# Side-chain swaps in a minibinder against a dCMP deaminase family protein

The target was a dCMP deaminase family protein from a Neisseriaceae bacterium, possibly a single domain of it. The site comprised its N-terminal helix, plus a helix, a strand and loops near its C-terminus.

Target sequence: MEYQQKWDQRLLDMAQFVSGWSKDPSTQVGAVIVDEDNRIVSVGYNGFAKKVKDCKNRLNNRDIKYKMIVHGEINAILFANKSTKGCTLYTYPFMPCSNCAPIIINSGIKRVVSYLDNNPRWTESFKLSTEQFSEAEVELILVERKKS

Starting binder, 68 residues: SKKERDEKALKRAVEIFEELKKQGYKEIVINPYGLDDDEPNFHAKVSTKEDVTLEEFKKRFREFLAKN

Co-folded model of the target and the binder:
């Protein structure tokens, strides 16, 4: 148990590092997928699709950005070079939204690890994600953020 | 001392449990990482399937502490 908890913290740190690659001016999301031996299967961050121009006027227009952005966890699944069945997904800075949860479930991911977050804008979405993960038997782990 | 470590860990685990219940989570299992460190990390497994009471949570957490 403590062995995996050490790896969970390390891989959340990696997801945080990956999130810094995102050009999103407001929310930078990083994702890391590992197999049962904690070997990296893929990484992803939120951004526009490959070859789609991610210029500032699109990124700074919320209506456009919201419609064109691909979530980091979805990119990690799509960019995996092997099956994500039985894998663990790490996301930063918070858990997957309710629209991403069914895709994560159908990818065969069994375990999702994220930081505990109390952002009120995301509360209903996180509730719906948790319900879907619970019903699909996808384990959800929320890690306390270190504040000091 | 182990007693002081365990009381500090339980106090923090209860705080996290109460916050998670407020957010709407029902089943909550907390496993601290690095119990012997100055600041243990707390990892919470959460779901909506089983509604766990504070009393039951404390019992399970104390059982964990006894093994560690």
């Amino acid at each position: 148990m403590e062995y995996q908890q050490k790896w969970d913290q390390r891989l959340l740190d990696m997801a945080q590092f990956v999130s810094g690659w995102s050009k999103d001016p407001s929310t930078q999301v990083g994702a890391v997928i590992v197999d049962e031996d904690n070997r990296i299967v893929s990484v992803g961050y939120n951004g526009f699709a490959k070859k789609v121009k991610d210029c500032k006027n699109r990124l700074n227009n919320r209506d456009i950005k919201y419609k064109m952005i691909v979530h980091g966890e979805i990119n990690a699944i799509l960019f995996a070079n092997k099956s994500t069945k039985g894998c663990t997904l790490y996301t930063y800075p918070f858990m997957p939204c309710s629209n991403c949860a069914p895709i994560i479930i159908n990818s065969g991911i069994k375990r999702v690890v994220s930081y505990l977050d109390n952002n009120p804008r995301w509360t209903e979405s996180f509730k719906l994600s948790t319900e879907q993960f619970s019903e699909a038997e996808v384990e959800l782990i929320l890690v306390e953020r270190k504040k000091s | 001392s182990k007693k002081e470590r365990d009381e500090k860990a339980l106090k923090r685990a209860v705080e996290i449990f109460e916050e998670l219940k407020k957010q709407g989570y029902k089943e909550i299992v907390i496993n601290p990482y690095g119990l012997d460190d100055d600041e243990p990390n707390f990892h919470a497994k959460v779901s909506t399937k089983e509604d766990v009471t504070l009393e039951e949570f404390k019992k399970r957490f104390r059982e964990f502490l006894a093994k560690n």

All structures and outcomes here came from comparing computed models, and none was measured.

Initially, binder F42, A44 and V46 paired backbone to backbone with target E144, L142 and L140. Each variant was built on the current lead, meaning the best design so far, and swaps always name binder residues.

## G34K and F42K

Predicted affinity after G34K and F42K stood far below that of the starting design. Binder G34 had hydrogen-bonded through its backbone to target E2, while binder F42 lay against target E144. Lysines might seem suited to those acidic partners, but the variant had no reliable pose, so neither swap could be singled out.

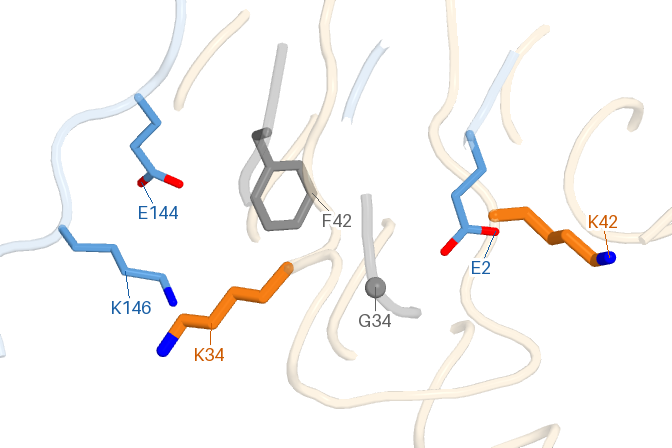
F42K and G34K overlaid on the earlier pose, with old side chains gray, new ones orange, and target E2, E144 and K146 blue. Throughout, dashed lines are the polar contacts of just the one model drawn; some don't hold up in repeat predictions, and the text doesn't count them.

## R12E, Y25Q and F42L

The expected effect of R12E, Y25Q and F42L on affinity was severely detrimental. No convincing complex emerged. R12E put a negative charge where arginine had formed a salt bridge with target E144, Y25Q removed a ring resting on target T130 and L142, and F42L removed another from target E144. Repulsion and lost packing were both plausible causes.

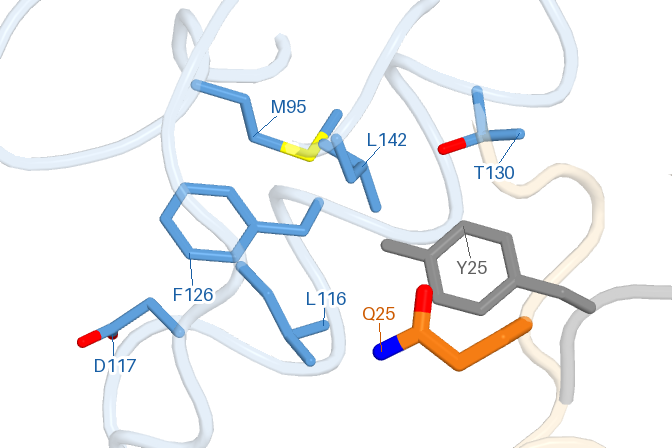
Y25Q overlaid on the earlier pose, near target L116, F126, T130 and L142.

## L20V and P32V

Swapped into the current lead, L20V and P32V impaired predicted binding. Binder V20 still reached target L116, and binder P32 had only grazed target Q5. However, binder N31 lost its backbone hydrogen bond to target Q5, and binder Y33 left target K6. Replacing the rigid proline between them may have unsettled that strand.

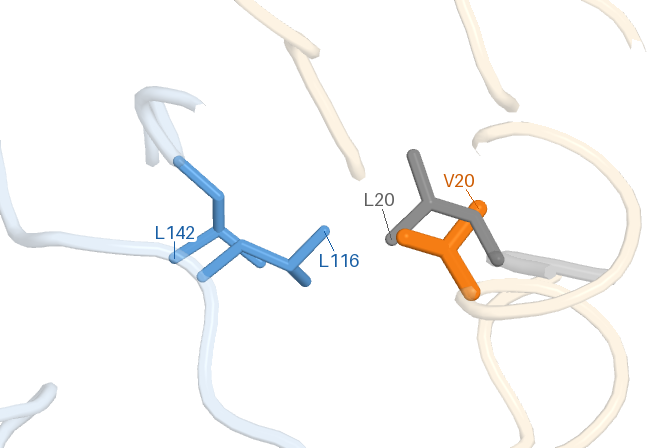
L20V beside target L116 and L142.

## E19K, E39D and N41D

Binding was modelled for E19K, E39D and N41D, which together hurt it badly. Binder K19 gained packing on target L116 and N118, while binder D39 and D41 stayed near target K146. Losses elsewhere perhaps mattered more: binder N31 gave up its bond to target Q5, and binder F42 its packing on target E144.

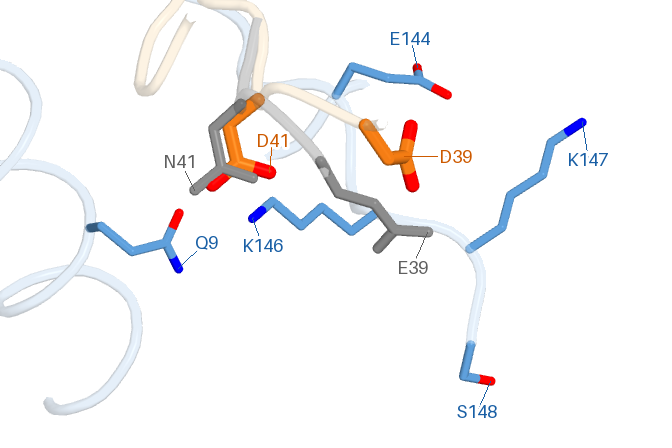
N41D and E39D with target Q9, E144 and K146.

## Q23H, P32E and N41L

Relative to the current lead, Q23H, P32E and N41L were predicted to strongly disfavor complex formation. Binder H23 and E19 settled against target N118, and binder L41 kept contact with target K146. Binder N31, though, lost both target M1 and Q5, again suggesting that its neighboring proline helped position it.

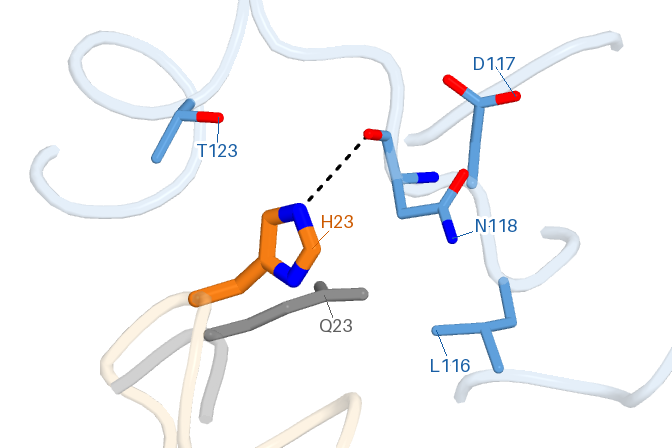
Q23H with target L116, D117, N118 and T123.

## N31E and H43F

Introduced into the current lead, N31E and H43F produced a gain in predicted binding. Binder H43 had touched target Q5 and V143, and phenylalanine extended that patch to target D8 and I141. Binder E31 kept the backbone bond to target Q5 but lost contact with target M1. A nonpolar ring probably suited the isoleucine and valine better, although the swaps were not separated. Both were carried forward.

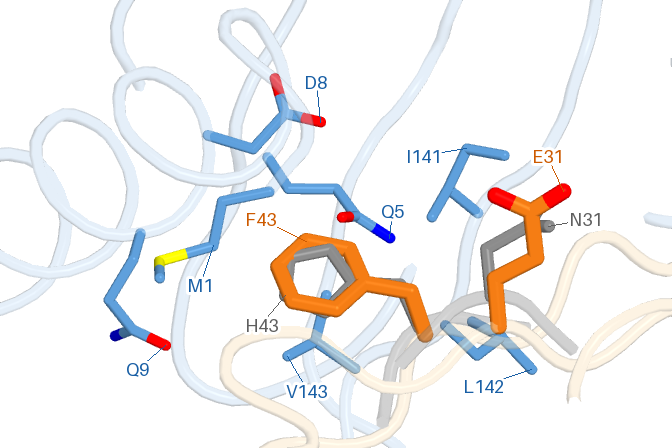
H43F and N31E with target M1, Q5, D8, I141 and V143.

## Q23N and G34N

Computed affinity after Q23N and G34N stood below that of the current lead. Binder residue 23 traded target N118 for packing and a backbone hydrogen bond with target W122. Binder G34 had no consistent contact in this lead, and asparagine only brushed target E2. These contacts did not clearly explain the loss.

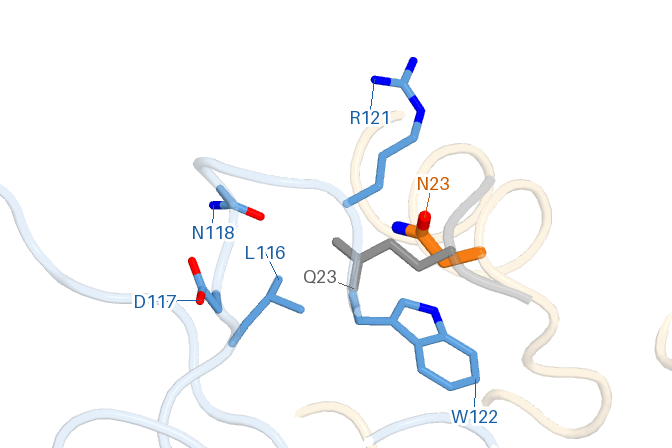
Q23N with target N118, R121 and W122.

## F42V and T48F

The predicted effect of F42V and T48F on affinity was strongly detrimental. The binder could not be placed reliably. Binder T48 had touched target E131 and hydrogen-bonded to target S134, a polar spot that may not accommodate phenylalanine. Losing the ring at binder position 42 could equally have been responsible.

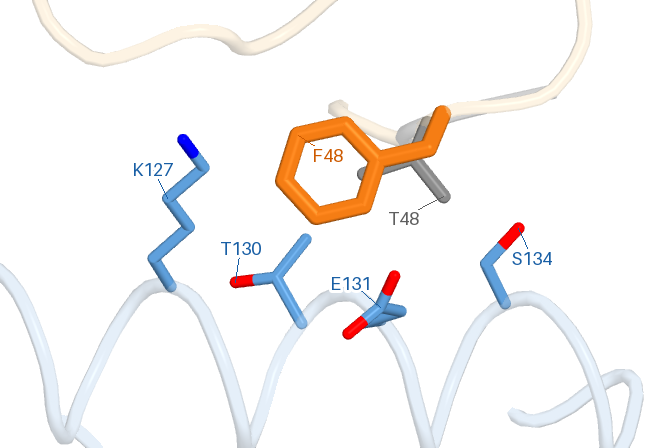
T48F near target T130, E131 and S134.

## G34V and F42W

Swapped into the current lead, G34V and F42W sharply impaired modelled binding. Binder W42 still lay against target E144 and hydrogen-bonded to it, but their backbone pairing was gone. The larger ring may have disturbed the strand. Binder V34 only skimmed target E2, though it may have strained a loop shaped around glycine.

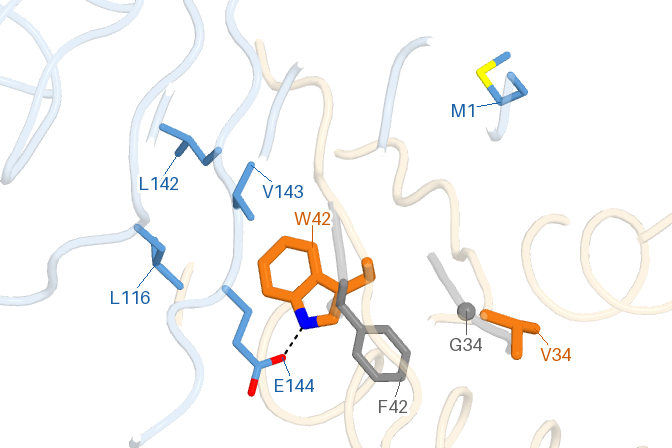
F42W and G34V with target M1, L142, V143 and E144.

## E19Q and P40K

Binding was computed for E19Q and P40K, which hurt it greatly. No dependable pose remained. Binder E19 had hydrogen-bonded to target N118, while binder P40 made only glancing contact with target E144 and K146. The proline may have served to shape the entry into the pairing strand.

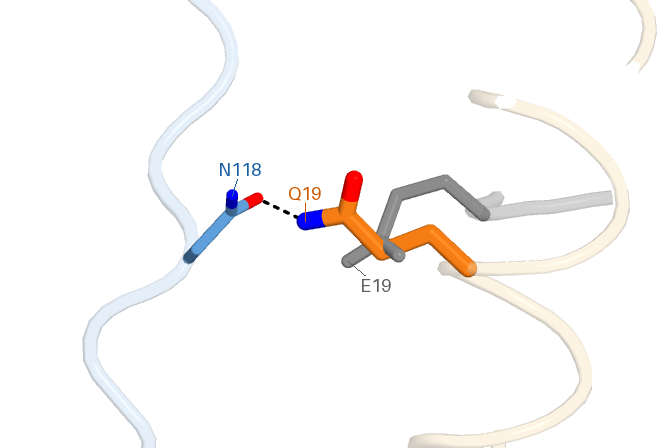
E19Q beside target N118.

## R12Q and F42G

Relative to the current lead, R12Q and F42G seemed to heavily disfavor the predicted complex. Its arrangement became uncertain. Both original side chains had engaged target E144, so the swaps removed a salt bridge and packing together. Glycine's flexibility may also have weakened the strand.

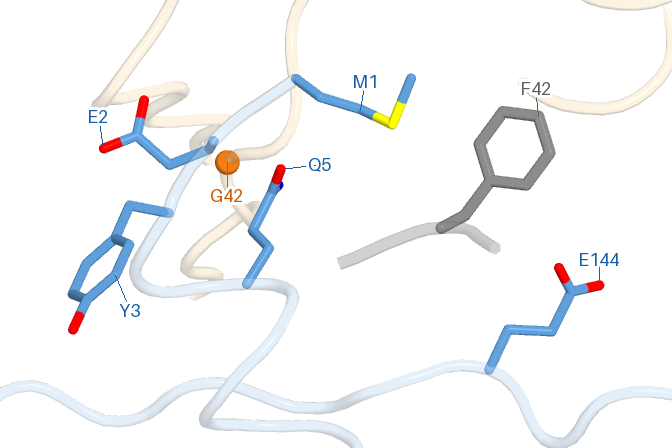
F42G overlaid on the earlier pose, with target M1, Q5 and E144.

## E39D and N41T

Introduced into the current lead, E39D and N41T produced a gain in computed binding. Binder D39 kept a backbone bond to target K146 and added packing and a salt bridge. Binder residue 41 exchanged its hydrogen bond to target Q9 for packing, and binder Y33 and F43 also reached that glutamine.

Threonine's preference for strands may have helped. E39D had earlier appeared without the salt bridge in a losing variant, so its value probably depended on the accompanying swaps. E39D and N41T were both kept.

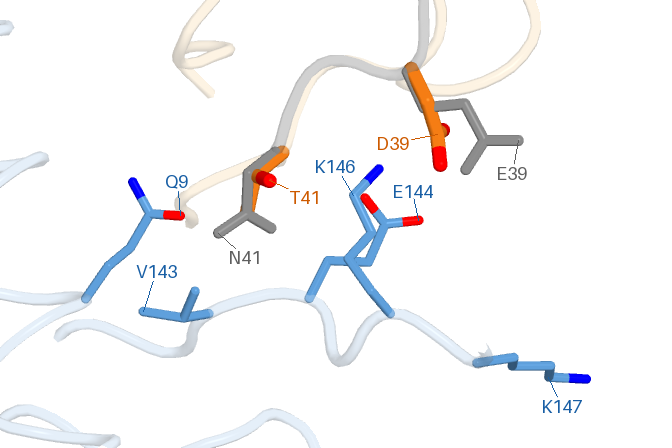
N41T and E39D with target Q9, E144 and K146.

## F43N, A44L and V46K

Expected affinity after F43N, A44L and V46K fell far below that of the current lead. There was no trustworthy pose. F43N removed the ring bridging the target's helix and strand, A44L added bulk opposite target L142, and V46K put a charge where valine had met target L140 and L142. Any of these could have disrupted this largely nonpolar patch.

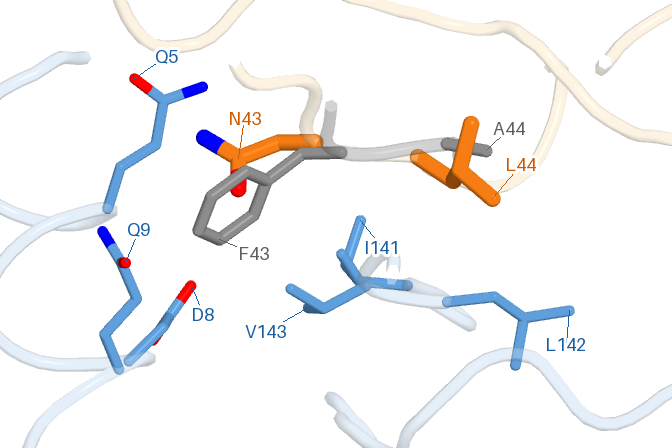
F43N and A44L overlaid on the earlier pose, with target Q5, I141, L142 and V143.

## Y25E and S47M

The modelled effect of Y25E and S47M on affinity was highly detrimental. Binder Y25 had rested on target T130 and L142, whereas glutamate merely grazed target T123 and K127. Binder M47 found no lasting partner. The binder shifted, with its I16 replacing its L20 against target L116, suggesting that the tyrosine had helped seat it.

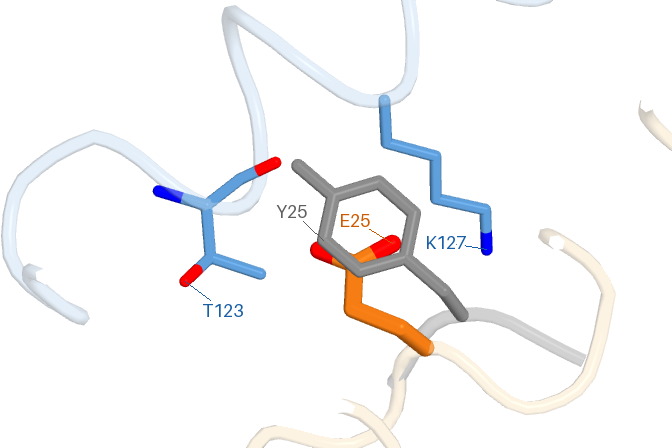
Y25E near target T123 and K127, with the old binder overlaid on the new pose.

## E19L, T48N and F64Y

Swapped into the current lead, E19L, T48N and F64Y boosted predicted binding. Binder L19 packed against target N118, which glutamate had only brushed in this lead. Binder Q23 moved from that residue to target P120 and the backbone of target D117. Binder N48 retained only the backbone bond to target S134, and binder Y64 made no consistent contact. A better fit along the target loop was plausible, but no swap was isolated. All three were kept.

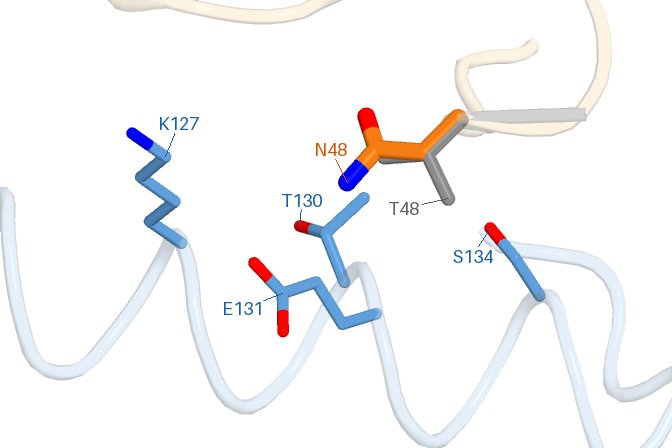
T48N near target T130, E131 and S134.

## D39S and F43W

Binding was predicted for D39S and F43W, which hurt it severely. Binder S39 lost the salt bridge and backbone bond to target K146. Binder W43 touched the same residues as phenylalanine, but binder E31 lost its bond to target Q5 and binder Y33 left target Q9. Both the missing charge and crowding by tryptophan may have contributed.

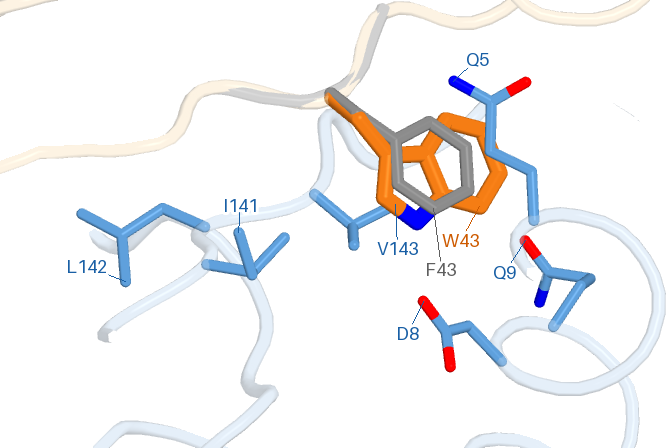
F43W with target Q5, D8, Q9, I141 and V143.

## The final design and what this target wants

The best design carried E19L, N31E, E39D, N41T, H43F, T48N and F64Y. It was predicted to bind far better than the start, with a confidently modelled interface.

Final sequence: SKKERDEKALKRAVEIFELLKKQGYKEIVIEPYGLDDDDPTFFAKVSNKEDVTLEEFKKRFREYLAKN

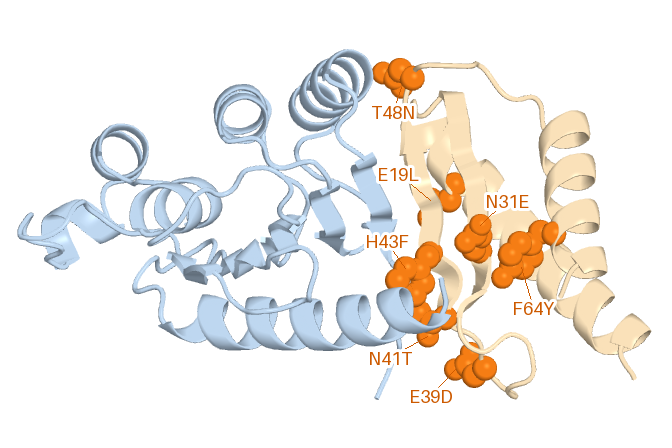
The final complex, with the target pale blue, the binder pale orange and side chains changed from the start as orange spheres.

The predictions favored a binder strand paired with target L140, L142 and E144, carrying phenylalanines at 42 and 43, a small A44 and a nonpolar V46. Beside it, they favored binder D39 with T41, facing target K146 and Q9. Binder R12 and K45 supplied salt bridges to target E144 and E139. Binder Y25 and Y33 added aromatic packing, while binder L19, L20 and Q23 covered the target's L116 to P120 loop.

The predictions disfavored every variant that replaced binder R12, Y25, P32, G34, P40 or F42, or that lost the backbone bond from binder residue 31 to target Q5. Swaps always came in groups, so these are cautions rather than individual verdicts. Overall, the models favored extra packing only when the strand pairing and its surrounding contacts stayed largely intact.